User: The target is a helix-turn-helix transcriptional regulator from Enterobacter: MSLVVLTKNNFLRLALHSIYDELDLKENTCVIDTESFSALIDILYEIYTRDLVSFRRVLLLGGDDIGSKILFPLNVISLDSPLTVLKNQMYTGYSLKTVLERIHECRRLVALTDGERLFAQYYSSRNSIKNIARRIGLSEKTVYHQTASAAAKLNLRSGKEFLLFLDREFSNNPGR

The starting binder is a nanobody, numbered sequentially: EVQLVESGGGLVQAGGSLRLSCVASGIGADLDFMAWYRQPPGNERDWVATIALDLTFYADSVKGRFTVSRDNAKNTLYLQMNSLEPEDTATYYCWDITNRIWGQGTLVTVSS

A model of the two together, with the target as the first chain:
Amino acid sequence: MSLVVLTKNNFLRLALHSIYDELDLKENTCVIDTESFSALIDILYEIYTRDLVSFRRVLLLGGDDIGSKILFPLNVISLDSPLTVLKNQMYTGYSLKTVLERIHECRRLVALTDGERLFAQYYSSRNSIKNIARRIGLSEKTVYHQTASAAAKLNLRSGKEFLLFLDREFSNNPGR
Amino acid sequence: EVQLVESGGGLVQAGGSLRLSCVASGIGADLDFMAWYRQPPGNERDWVATIALDLTFYADSVKGRFTVSRDNAKNTLYLQMNSLEPEDTATYYCWDITNRIWGQGTLVTVSS
């Protein structure tokens, strides 16, 4: 039985290995620290390139990052949780299939309208808001309102977070 | 249940090409999340390539030489292998990521 922790925080990695050994978990487990990744595509890259596709249980840890919010309704366990809470959460988790499907849904912008996805395509192609508004025949004010609506559908706090998500996820991430 | 059957393996000279096929059948079969693995003689199974919806990923050792693709109408996953090297000698397996099912494998031997 093995544990893999996808995190840039070595202290967290050590703590989770200690907990895993203590709890006698019977399944190959992958723990994903969403704060360690600026884009969901980087999580997919780690899963597919590290041969983690055989793991049966996936736990999500995070905080206030875009990844923690956009993956809703999947439960992302707070990195600030007390040890007792974290230990209890180690018996929970998702199949790899569930997590992969959710990440891909987020990246395909399934929750958005066709117009919001079109905006996302233009923005990810490095068009300015002004140019996008002109291309789709709307005012810049109306386009900004659309970004706020899109953000709400993705469980993000603001149109600015939505734009940051698009920039991190699509603008500089060539096909891997 | 889903079943995967690989074919297209064989003996090929270094520098040559082969195309492997993996036919998926059964209720629930689809090709949305699929991978190719290989097991060299006497070694562990290694990841080769993944196709996940509109994304593809490749191991560094095969990048630029191998191409994963699929034909949904035929329920078939492909691995086009070009510029083959003796180090590519292995049994090649397709893997259905979501259903967690392996194929039986097809042997590829690349001779010098």

Reply: All structures and binding effects here are computed estimates, untested by experiment.

User: Would the T50E mutant be a stronger or a weaker candidate for binding?

Reply: Much weaker, the models suggest. The binder's Thr50, in CDR2, rests against Tyr48 on a target helix, whereas the glutamate mutant finds no reliable binding mode. An acid may be unwelcome so near target Asp51.

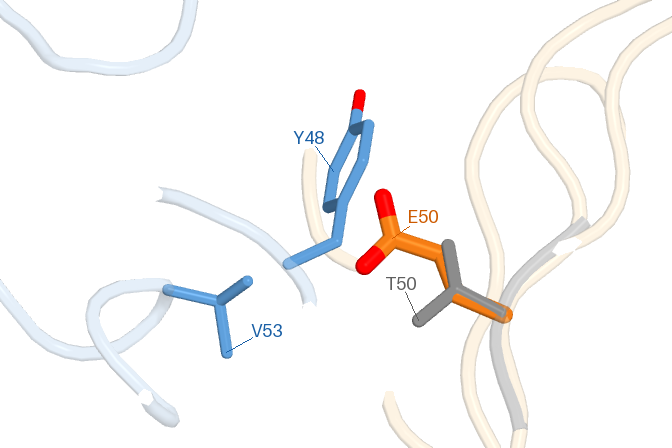
T50E is overlaid on the starting pose beside target Tyr48 and Val53, with old side chains gray, new ones orange and target residues blue. In every panel, a dashed line is a polar contact in that particular model; the text goes by what most predictions agree on, which may be fewer bonds.

User: Rate L53W+W95F+R100K as positive, negative or null for affinity.

Reply: Negative, by prediction. Trp53 keeps leucine's contact with target His104 and adds Arg108. In CDR3, Phe95 still meets target Val53. The binder's Arg100 hydrogen-bonds to the backbone of target Val53, Ser54 and Phe55, but lysine keeps only the first bond, which may contribute to the loss.

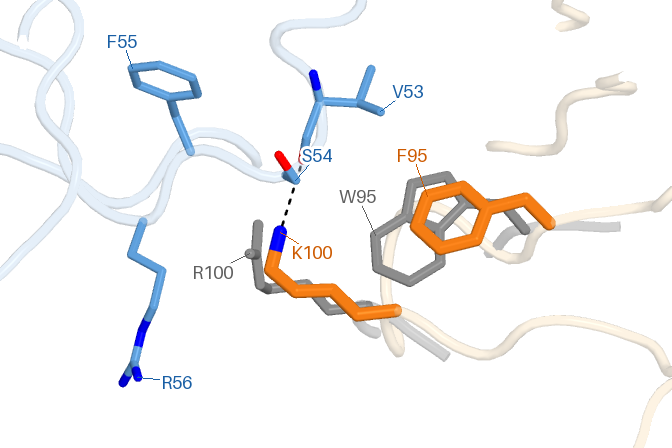
R100K and W95F are shown with target Val53, Ser54, Phe55 and Arg56.

User: If I introduce F33M+T98R+R100D, does binding go down?

Reply: No, it is predicted to hold steady. Met33, in CDR1, takes over phenylalanine's contact with target His104. Arg98 forms a salt bridge with target Glu101, while Asp100 gives up arginine's backbone bonds and its likely repulsion from target Arg56. Gains and losses may cancel, and the starting design stays the incumbent.

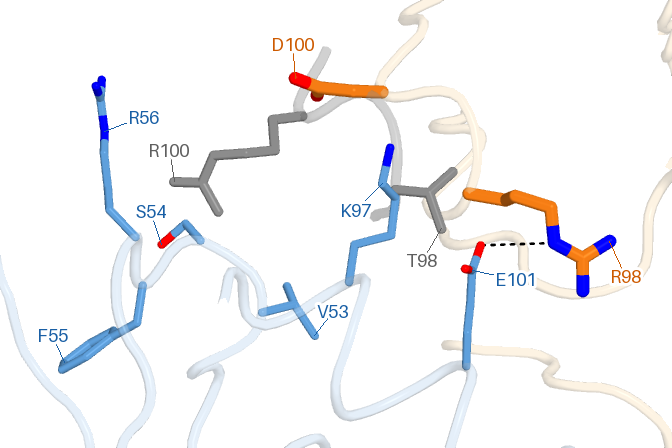
R100D and T98R appear with target Arg56, Lys97 and Glu101.

User: Would L53Y bind less well than the incumbent?

Reply: No, it is expected to bind better, and becomes the incumbent. Like leucine, the binder's Tyr53 lies against target His104, and a flat ring may suit the histidine better. The binder's Phe33 also gains target Leu100, though its Ile97 leaves target Tyr48.

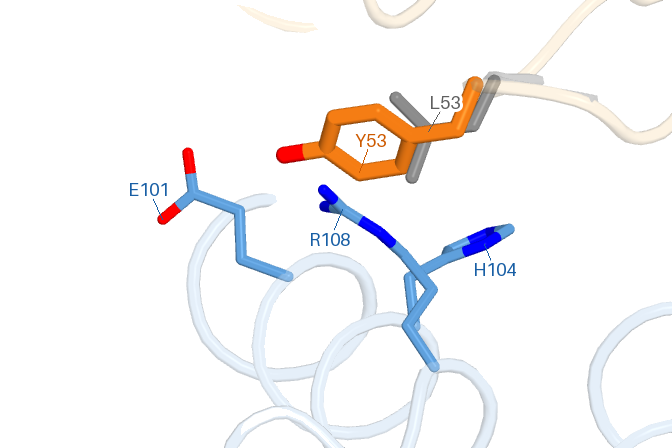
L53Y is shown beside target Glu101, His104 and Arg108.

User: After A52G+T56H+T98V, does the nanobody bind more or less avidly?

Reply: Apparently neither; modeled binding is about unchanged. Gly52 only grazes target Tyr48, which alanine sat against. Position 56 makes no lasting contact either way, and Val98 meets target Lys97 as threonine did. The incumbent stays.

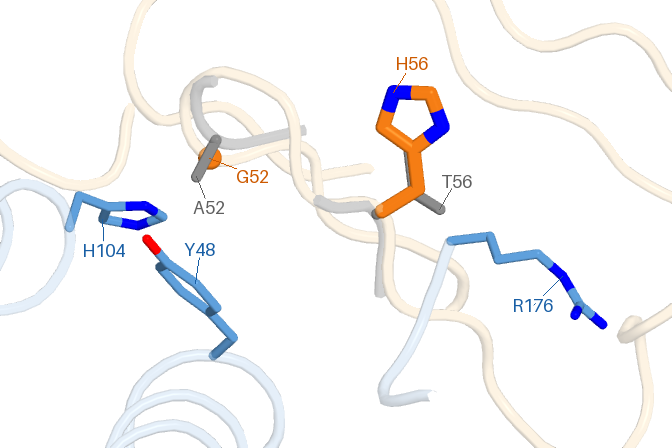
A52G and T56H appear with target Tyr48 and His104.

User: Is T50I a stronger or a weaker candidate?

Reply: Weaker, as modeled. Isoleucine still touches target Tyr48, but the binder's framework Trp47 loses that ring and its Phe57 loses target Leu44. A larger, branched, nonpolar side chain may disturb its neighbors without offering a polar bond in return.

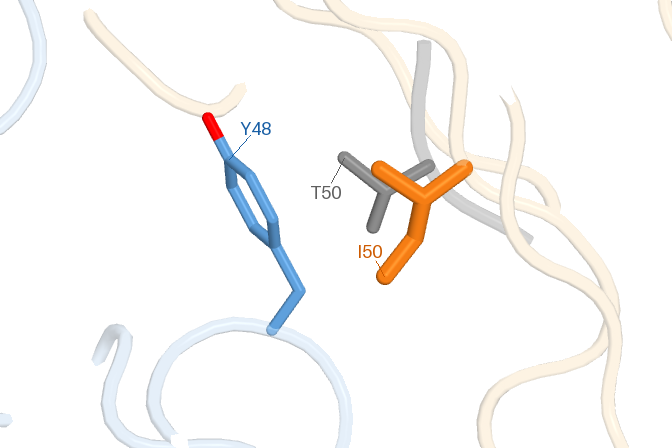
T50I is shown against target Tyr48.

User: How would you rate T50W+F57Y+R100Q for affinity?

Reply: Strongly negative in the predictions, with no dependable pose. The incumbent's Phe57, in CDR2, nestles among target Ile41, Leu44, Tyr45 and Tyr48. A hydroxyl there or a bulky Trp50 might not fit, and Arg100 is gone too, so the cause is unresolved.

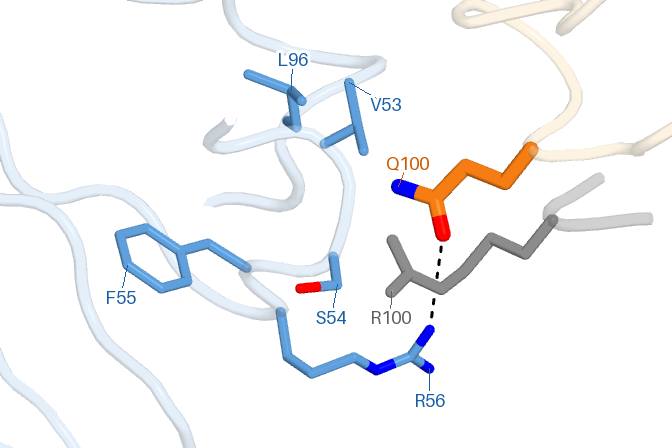
R100Q is drawn with target Val53, Ser54, Phe55 and Arg56.

User: If I introduce W95V, does binding drop?

Reply: No, computed binding stays about level. The incumbent's Trp95 only brushes target Val53, and the smaller valine makes no persistent contact. The large ring seems to contribute little, but removing it earns no promotion.

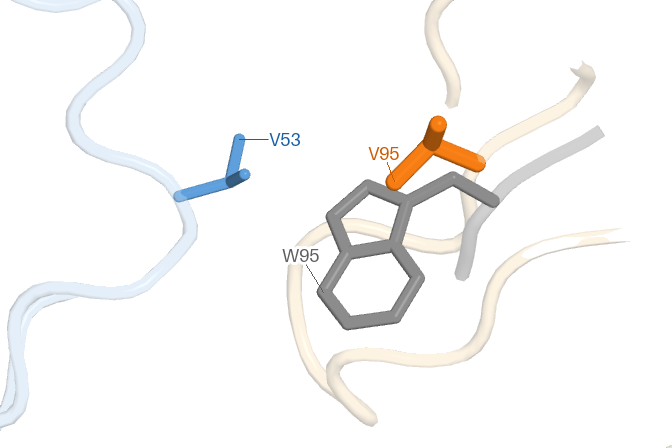
W95V is shown near target Val53.

User: Would T50P+A52Q+Y53I bind less well than the incumbent?

Reply: Yes, far less well, by prediction. Pro50 and Ile53 keep their respective contacts with target Tyr48 and His104, and Gln52 hydrogen-bonds to Tyr48. However, the binder shifts, and its framework Tyr37 loses a hydrogen bond to target Asp51. Proline's rigidity or glutamine's length could be reshaping CDR2.

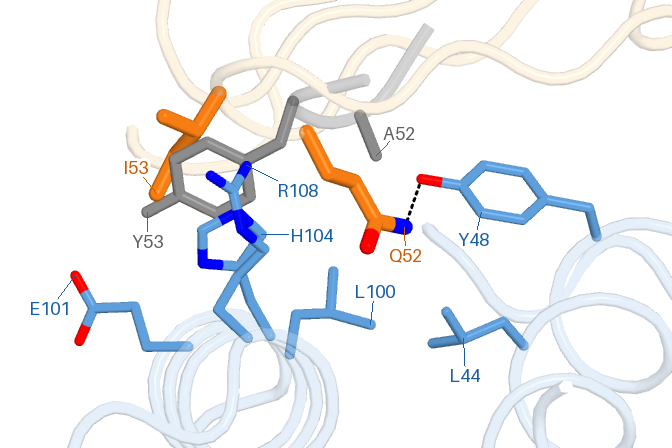
A52Q and Y53I appear with target Tyr48, Leu100 and His104.

User: Does A52F+F57D+R100K bind more or less avidly?

Reply: Much less avidly, the models suggest, and no convincing complex emerges. Phe52 puts bulk where alanine met target Tyr48, Asp57 brings charge to a hydrophobic patch, and Lys100 offers fewer hydrogen-bond donors than arginine. Any of these could matter.

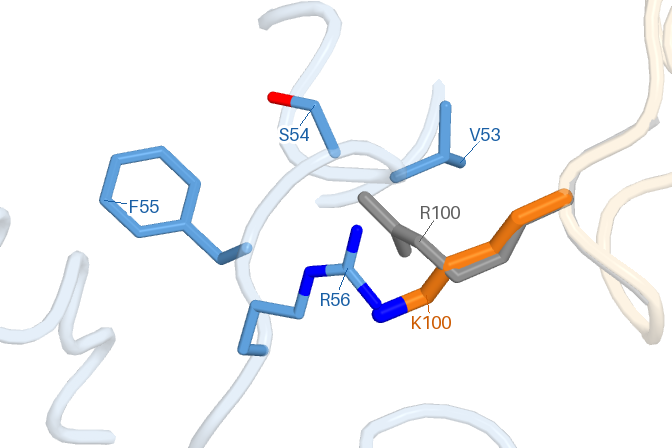
R100K is overlaid on the incumbent's pose beside target Val53 through Arg56.

User: Is F57H alone a stronger or a weaker candidate?

Reply: Far weaker in the predictions, with no trustworthy pose. Histidine is aromatic but smaller and more polar, so it probably cannot replace phenylalanine against target Ile41, Leu44, Tyr45 and Tyr48. This single mutation points to the binder's Phe57 as an anchor.

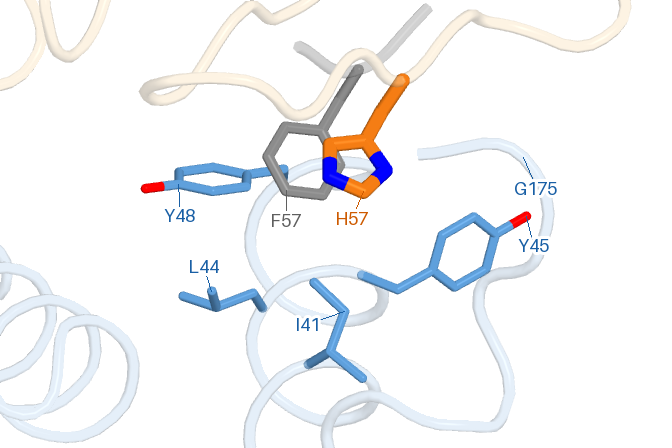
F57H is shown among target Ile41, Leu44, Tyr45 and Tyr48.

User: Is L55K+F57R+R100Q positive, negative or null for affinity?

Reply: Strongly negative, as computed, and the binder's placement is uncertain. Lys55 replaces a CDR2 leucine touching target His104, and Gln100 replaces the backbone-bonding arginine. Losing Phe57 may be explanation enough, given F57H.

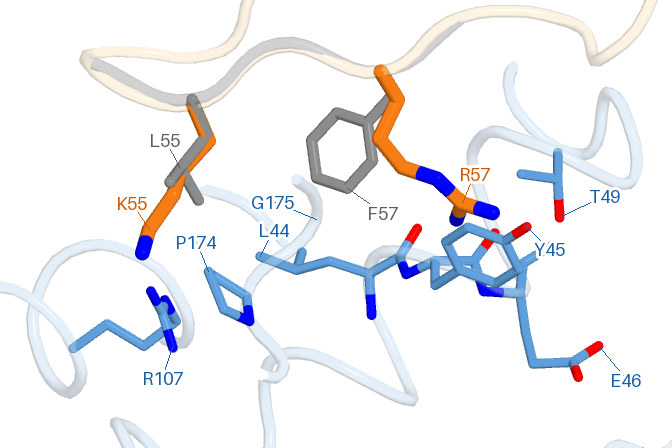
F57R and L55K are overlaid on the incumbent's pose near target Leu44, Tyr45 and Arg107.

User: If I introduce F33M+T98E+R100E, does binding go down?

Reply: No, predicted binding goes up, making this the incumbent. Glu100 trades arginine's backbone bonds and like-charge encounter for a salt bridge with target Arg56, which the shorter aspartate did not make. Met33 touches the target more lightly than phenylalanine, and Glu98 bonds to target Lys97 through its backbone but sits near negative Glu101. The bridge is a plausible source of the gain, though it is not isolated.

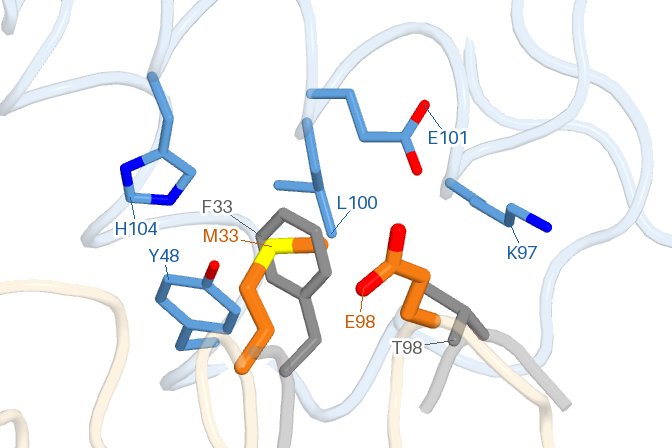
F33M and T98E appear with target Lys97, Leu100, Glu101 and His104.

User: Would T50K bind less well than this incumbent?

Reply: No, it is modeled to bind better and is carried forward. Lysine keeps threonine's contact with target Tyr48, hydrogen-bonds to that residue's backbone and forms a salt bridge with target Asp51. A flexible, positive side chain seems to suit this spot, consistent with glutamate's poor showing.

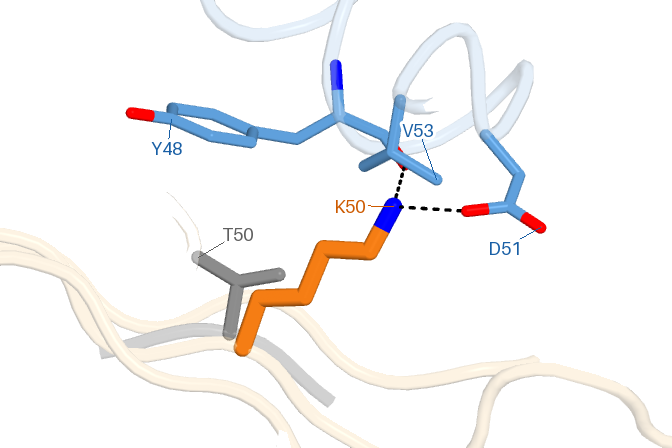
T50K is shown with target Tyr48, Asp51 and Val53.

User: After A52S+W95F+E98T, is binding more or less avid?

Reply: More avid, by prediction, so all three are kept. Ser52 stays small while adding hydrogen bonds to target Tyr48 and His104. Phe95 meets target Val53 more fully than tryptophan, and Thr98 rests on target Lys97, removing the acid near Glu101. Their shares cannot be separated.

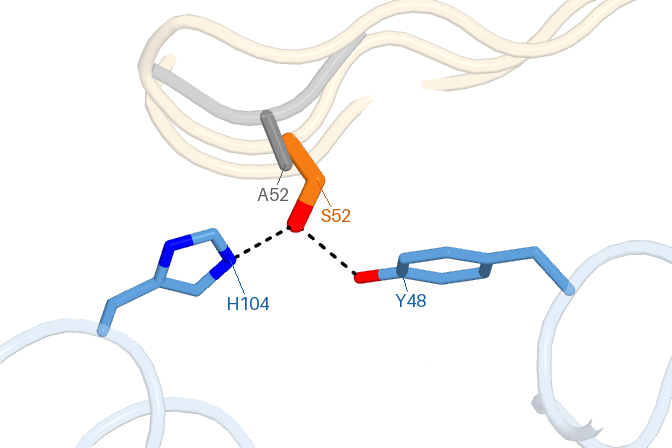
A52S is shown with target Tyr48 and His104.

User: Is K50T+F95W+E100D a stronger or a weaker candidate?

Reply: Much weaker, the models indicate. Trp95 still touches target Val53, but Thr50 loses the backbone bond to target Tyr48 and the bridge to Asp51. Asp100, one carbon shorter than glutamate, no longer pairs with target Arg56. Losing both salt bridges probably explains much of the drop.

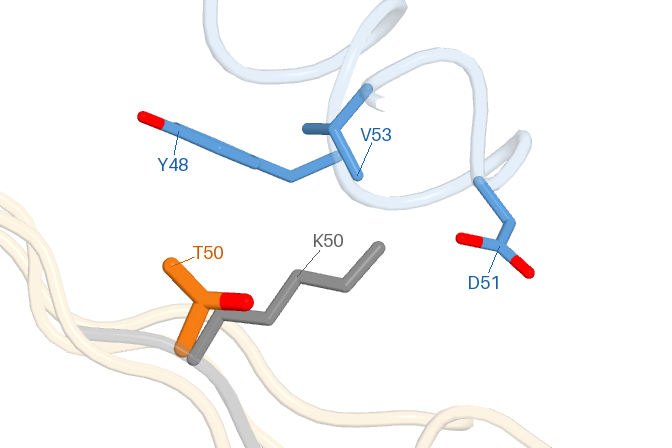
K50T appears with target Tyr48, Asp51 and Val53.

User: Rate S52L+L55W+T98I for affinity.

Reply: Strongly negative, as predicted. Leu52 swaps serine's hydrogen bonds for contacts with target Ile41, Leu44 and Tyr48. Trp55 adds target Tyr45, and Ile98 reaches target Leu100, Glu101 and His104. Yet the pose moves and the binder's Tyr37 loses target Asp51, so the added bulk may displace the nanobody.

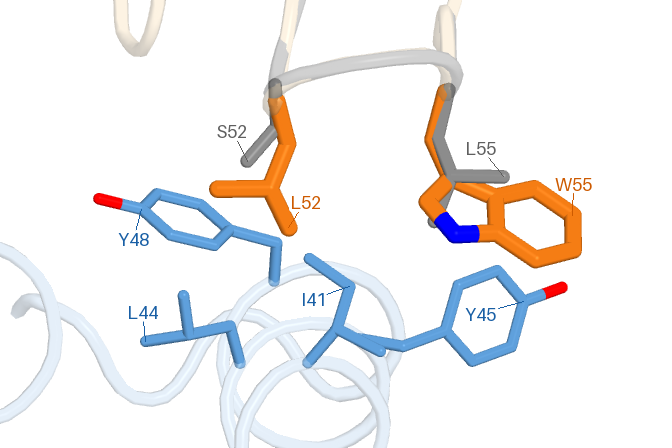
S52L and L55W appear near target Ile41, Leu44, Tyr45 and Tyr48, with the incumbent overlaid on the mutant's pose.

User: Which design is best overall?

Reply: The one carrying F33M+T50K+A52S+L53Y+W95F+R100E. It has a confidently modeled interface and is predicted to bind far better than the start: EVQLVESGGGLVQAGGSLRLSCVASGIGADLDMMAWYRQPPGNERDWVAKISYDLTFYADSVKGRFTVSRDNAKNTLYLQMNSLEPEDTATYYCFDITNEIWGQGTLVTVSS

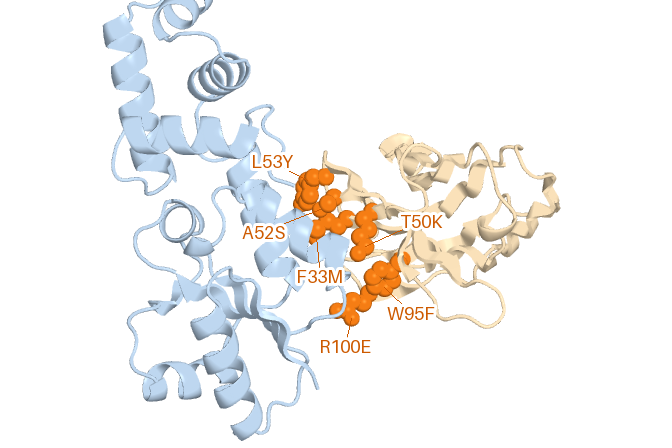
The final complex shows the target in pale blue, the binder in pale orange and side chains differing from the start as orange spheres.

User: What does this target want from a binder?

Reply: The predictions favor a hydrophobic anchor supported by matched charges. On the binder, Phe57 covers target Leu44, Tyr45 and Tyr48, and Tyr53 lies against target His104 and Arg108. Lys50 pairs with target Asp51, which framework Tyr37 also hydrogen-bonds. Glu100 pairs with target Arg56, and a small, polar Ser52 links target Tyr48 and His104, although both were only tested alongside other mutations. Binder positions 33, 95 and 98 seem more tolerant.

The predictions disfavor polar replacements for the binder's Phe57 and an acid or isoleucine at 50. Less certainly, they argue against bulky residues at 52 and shortening Glu100 to aspartate.